# Sixteen Questions About a Minibinder Interface

The surface this binder covers combines strands, one face of a helix and a glycine-rich loop, with hydrophobic residues flanked by charged ones. It belongs to a host attachment family protein from Polymorphobacter, possibly a single domain of it, and the binder is a helical protein of 90 residues.

Target: MQLAHGTIVAVADGEKLTLYRNGGSDSAPQLTAIGTPGVGNDNIASGGRHHSSSANPDDSQLVEDGHAGAVASLINKMALEGEIDALVVVAPPKTLGELRKHWHKVTEGKITGEVGKEMTGASVADIAAMLAKA

Starting binder: SLEKERVLKLAEKLVDAVKEELERRGRNPGSYLEEQKEQFKQIIESTKDKQDIYKTVKLAMAFIIYSLLASEEMGKRFKEFLKEVREVLQ

All structures and binding outcomes here come from computation, with no experiment behind them. Each design mutates the best binder so far, called the template, and is compared with it.

## 1. p.Ile43Lys

Q: Is the binder predicted to be worse after p.Ile43Lys?

A: Yes, far worse. Ile43, in the binder's second helix, only grazes target Thr32, Ala33 and Ile34, yet with lysine no reliable complex emerges. Such light contacts don't explain the collapse. The starting binder remains the template.

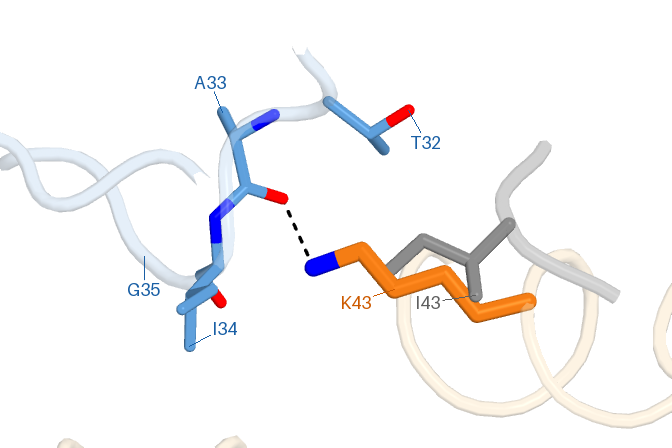
Binder p.Ile43Lys beside target Thr32 to Gly35, with the old side chain gray, the new one orange and the target's residues blue. Throughout, dashed lines are the polar contacts of just the one model drawn; the text follows the consensus of the predictions, so the two can differ.

## 2. p.Ile43Lys and p.Tyr66Phe

Q: Is this pair likely to gain or lose affinity?

A: Likely to lose a great deal, again with no dependable pose. Tyr66, in the third helix, rests on target Leu74 and Lys77 and hydrogen-bonds to Glu81. Phenylalanine lacks the hydroxyl for that bond, but Lys43 fails on its own, so the cost of Phe66 is unknown.

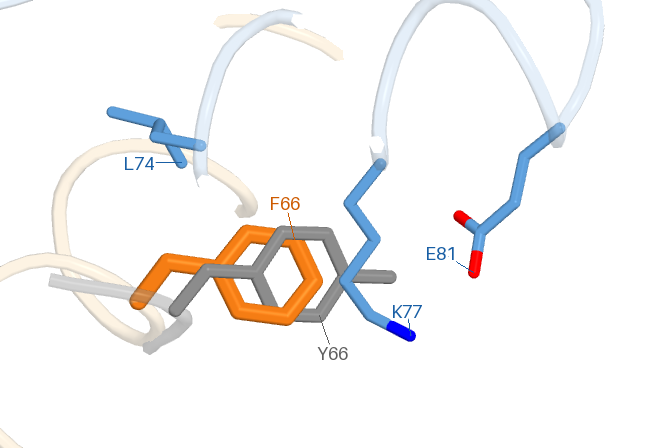
Binder p.Tyr66Phe, overlaid on the template's pose, near target Leu74, Lys77 and Glu81.

## 3. p.Gln36Leu and p.Ala62Ser

Q: My budget covers only improvements. Does this pair qualify?

A: It doesn't; predicted binding goes down. Leucine gives up Gln36's hydrogen bond to target Thr36. Ala62 only brushes target Met78 and Leu74, whereas serine hydrogen-bonds to Glu83, and binder Leu59 stops packing against that glutamate. Either mutation could be responsible.

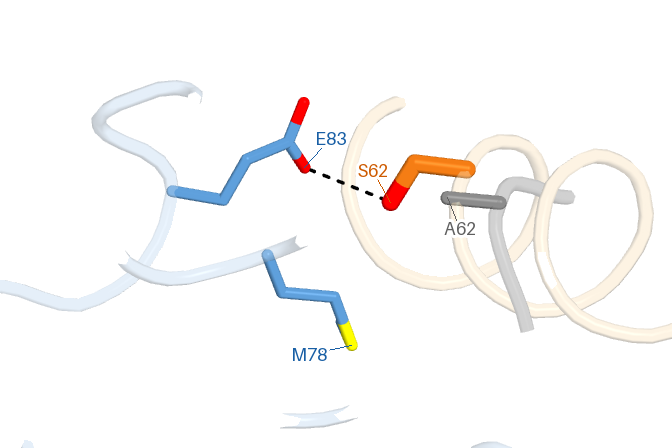
Binder p.Ala62Ser with target Met78 and Glu83.

## 4. p.Lys55Leu

Q: Is the p.Lys55Leu variant expected to bind worse?

A: No, about equally. Lys55, in the third helix, hardly reaches target Arg21. Leucine packs against it, while binder Gln39 loses its packing on target Ile34. The trade appears even, and the template stays.

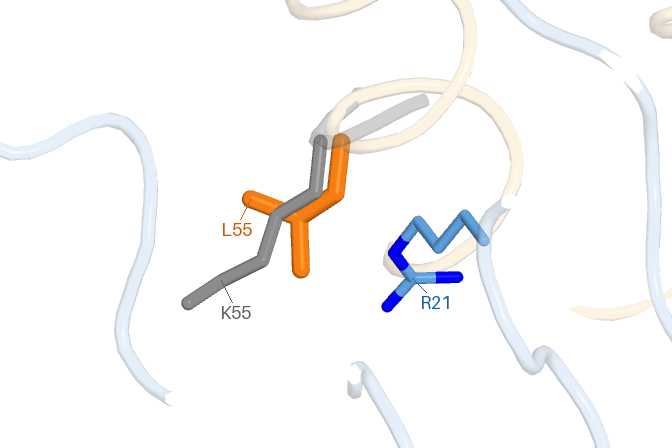
Binder p.Lys55Leu next to target Arg21.

## 5. p.Leu59Arg

Q: Does p.Leu59Arg make this a worse binder?

A: Yes, much worse in the prediction, which finds no credible pose. Leu59 nestles against target Ile34, Met78 and Glu83. Arginine probably forces a bulky, charged group into a largely hydrophobic spot.

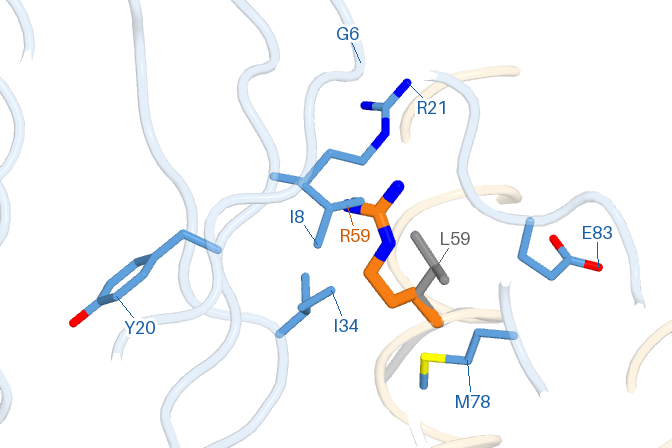
Binder p.Leu59Arg, overlaid on the template's pose, among target residues including Ile8, Arg21, Ile34, Met78 and Glu83.

## 6. p.Ile43Tyr

Q: Should p.Ile43Tyr gain or lose affinity?

A: It is likely to lose heavily. Isoleucine's light touch on target Thr32 to Ile34 gives way to no trustworthy complex at all. Since lysine and tyrosine both fail, this position may lack room for a longer side chain.

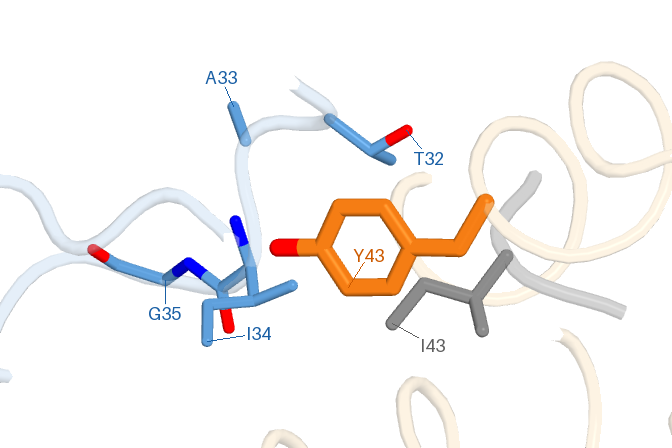
Binder p.Ile43Tyr alongside target Thr32 to Gly35.

## 7. p.Ala60Met and p.Gly75Lys

Q: Do these two earn a place in a budget reserved for improvements?

A: They do; predicted binding goes up. Met60 packs on target Ile34, as alanine does, while neither residue at 75, in the fourth helix, holds a target contact. The pose shifts, and binder Gln39 stops packing on Ile34. Methionine may offer more hydrophobic surface and lysine may steady the helix, but their effects can't be separated. Both enter the template.

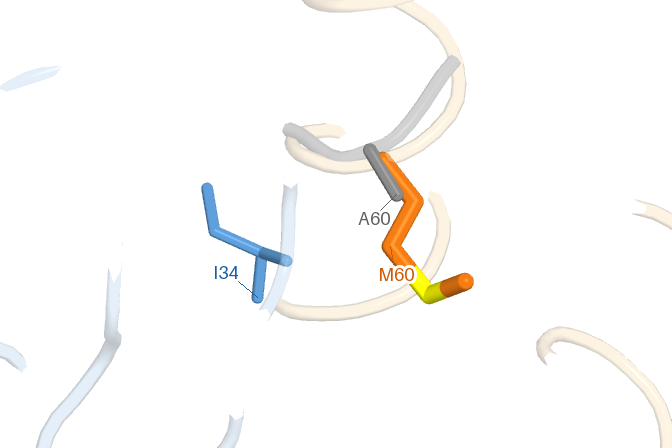
Binder p.Ala60Met against target Ile34.

## 8. p.Lys58Arg

Q: Is the p.Lys58Arg variant going to bind worse?

A: No, it is modelled to bind better. Both side chains lie against target Glu83 and form a salt bridge with it. With arginine the pose adjusts, and binder Ala62 also packs on Glu83. The broad guanidinium group may seat this edge more snugly. Arg58 is carried forward.

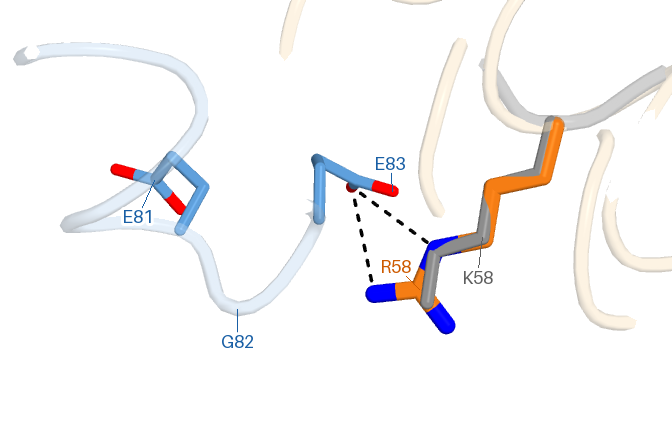
Binder p.Lys58Arg near target Glu81, Gly82 and Glu83.

## 9. p.Gln36Met and p.Leu68Thr

Q: Is the binder worse than the template after both mutations?

A: Yes, computed binding weakens. Position 36 swaps a faint contact with target Thr36 for one with Ile34. Leu68 skims target Asp42, Asn43 and Arg49, whereas threonine packs on Ile44. Binder Tyr32 also loses its hydrogen bond to the target's Thr36 backbone, a possible cause that can't be assigned to either mutation.

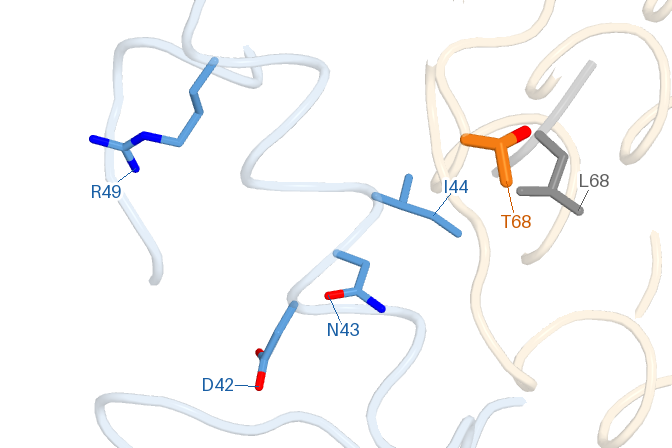
Binder p.Leu68Thr with target Asp42, Asn43, Ile44 and Arg49.

## 10. p.Phe63Leu

Q: Is p.Phe63Leu likely to gain or lose affinity?

A: Likely neither. Phe63, in the third helix, covers target Leu19, Gly35, Thr36 and Leu74, and leucine exchanges Gly35 for Met78. As the pose shifts, binder Gln39 gains a hydrogen bond to the target's Ala33 backbone, while binder Tyr32 loses its Thr36 bond and Gly38 packing. The ring seems dispensable, but the template keeps it.

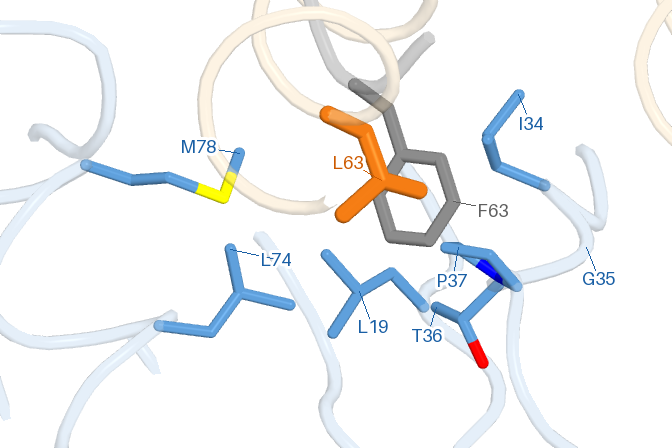
Binder p.Phe63Leu over target Leu19, Ile34 to Pro37, Leu74 and Met78.

## 11. p.Tyr32Phe and p.Arg58Lys

Q: I can fund only better binders. Does this pair qualify?

A: It doesn't; predicted binding falls sharply. Tyr32, in the second helix, hydrogen-bonds to the target's Thr36 backbone and lies on Pro37 and Gly38. Phenylalanine loses these and moves to Val39. Lys58 keeps the bridge to target Glu83 but undoes design 8's gain, so the missing hydroxyl may be only part of the cost.

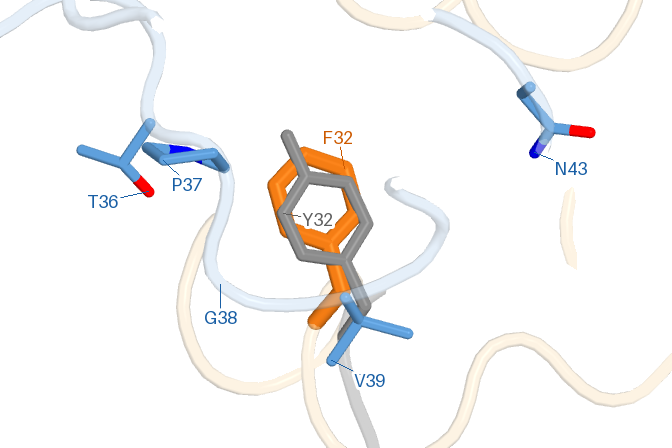
Binder p.Tyr32Phe beside target Thr36 to Val39 and Asn43.

## 12. p.Lys55Leu and p.Phe63Thr

Q: Will this double mutant bind worse?

A: Yes, by the prediction. Leu55 again packs on target Arg21, which lysine scarcely touches. In a shifted pose, Thr63 reaches only target Leu19 and Pro37, giving up Gly35, Thr36 and Leu74. Leu55 alone is neutral on an earlier template, so the small, polar threonine is the likelier cause.

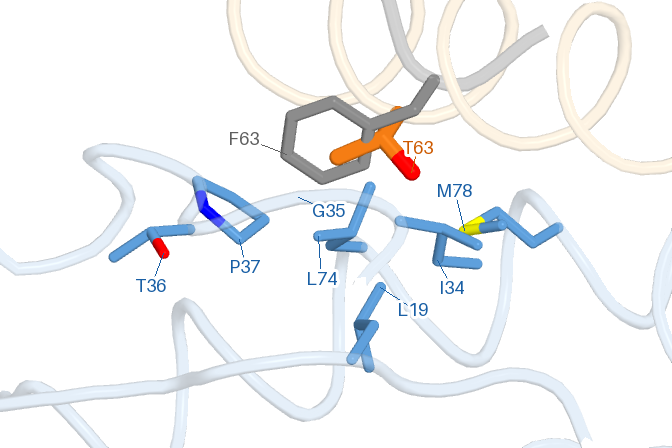
Binder p.Phe63Thr over target Leu19, Ile34 to Pro37, Leu74 and Met78.

## 13. p.Arg27Phe and p.Pro29Ala

Q: Is the binder worse after these two loop mutations?

A: Yes, it is expected to bind worse. Arg27 packs and forms a salt bridge with target Asp42, whereas phenylalanine just brushes Asn43. Neither residue at 29 holds a target contact, and the pose moves. The lost charge pair, a looser loop, or both could account for it.

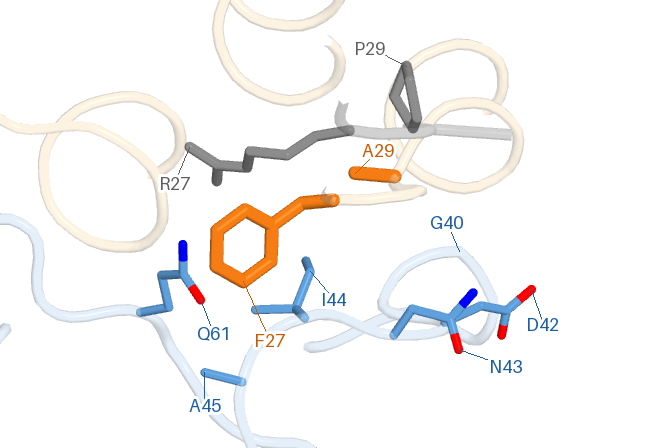
Binder p.Arg27Phe and p.Pro29Ala near target residues including Asp42, Asn43 and Ile44.

## 14. p.Lys55Asp

Q: Would p.Lys55Asp gain or lose affinity?

A: It is likely to gain substantially. Lysine makes only glancing contact with target Arg21 and Asp85, while aspartate packs against Arg21 and forms a salt bridge with it. Binder Lys75 also finds target Glu81. Since leucine here brings no gain, supplying the opposite charge seems to matter more than removing the positive one. Asp55 joins the template.

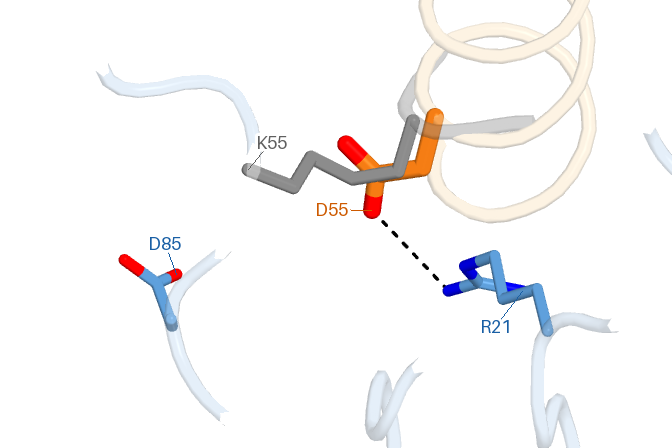
Binder p.Lys55Asp with target Arg21 and Asp85.

## 15. p.Met60Lys and p.Phe63Leu

Q: On an improvements-only budget, does this pair qualify?

A: It qualifies; modelled binding rises. Lys60 keeps methionine's packing on target Ile34 and adds a hydrogen bond to its backbone. Leu63 trades target Leu74 for Met78. Binder Tyr32 gains a bond to the target's Gly38 backbone, and binder Thr56 and Ser67 gain packing, though Leu59 and Leu68 each lose a contact. Leu63's neutrality in design 10 points toward Lys60, but that template differs and the two may cooperate. Both are kept.

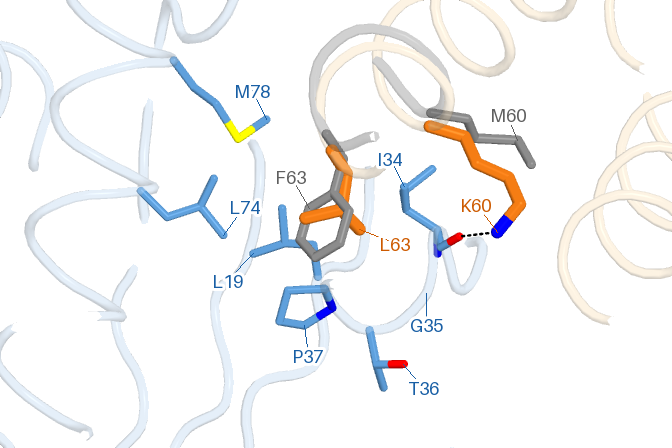
Binder p.Met60Lys and p.Phe63Leu with target Leu19, Ile34 to Pro37, Leu74 and Met78.

## 16. p.Ser67Val

Q: Is the p.Ser67Val variant going to bind worse?

A: Yes, far worse by computation. Ser67, in the third helix, touches target Pro37 and Leu74 and hydrogen-bonds to the Gly38 backbone. Valine loses that bond and packs on Ile44 and Leu74. Binder Tyr32 also loses both its backbone hydrogen bonds, suggesting that serine helps hold the target loop in place.

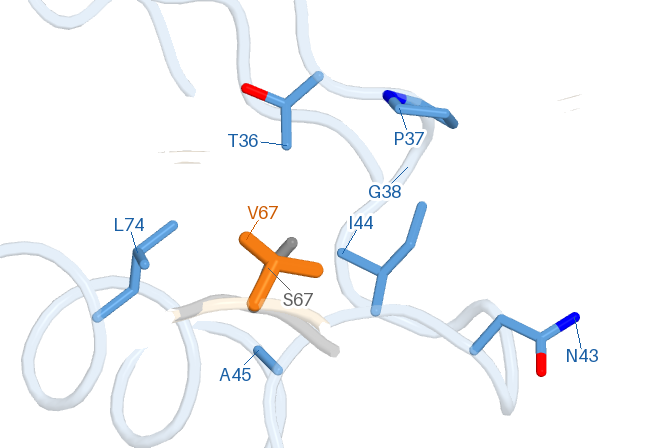
Binder p.Ser67Val among target Thr36 to Gly38, Asn43 to Ala45 and Leu74.

## What this target wants

Design 15 is the best overall, predicted to bind far better than the start. It carries p.Lys55Asp, p.Lys58Arg, p.Ala60Lys, p.Phe63Leu and p.Gly75Lys.

Final binder: SLEKERVLKLAEKLVDAVKEELERRGRNPGSYLEEQKEQFKQIIESTKDKQDIYDTVRLKMALIIYSLLASEEMKKRFKEFLKEVREVLQ

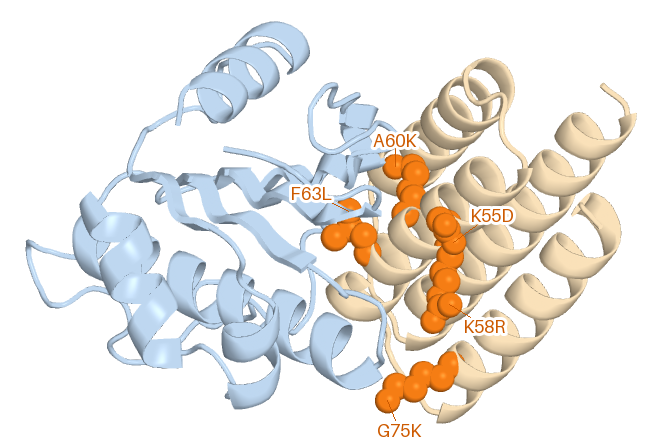
The final complex, with the target pale blue, the binder pale orange and side chains that differ from the start as orange spheres.

The predictions favor a hydrophobic center on the binder's third helix: Leu59 against target Ile8 and Ile34, leucine or phenylalanine at 63 over Leu19, and Tyr66 against Met78. Around it they favor complementary charges, with binder Asp52 and Asp55 facing target Arg21, Arg58 facing Glu83, and Lys75 facing Glu81. The target's backbone from Ile34 to Gly38 suits hydrogen-bond partners, supplied by binder Lys60, Tyr32 and Ser67.

They argue against arginine at binder position 59, lysine or tyrosine at 43, and valine at 67. Less certainly, because the mutations come in pairs, they discourage threonine at 63 and replacing Tyr32 or Arg27 with phenylalanine.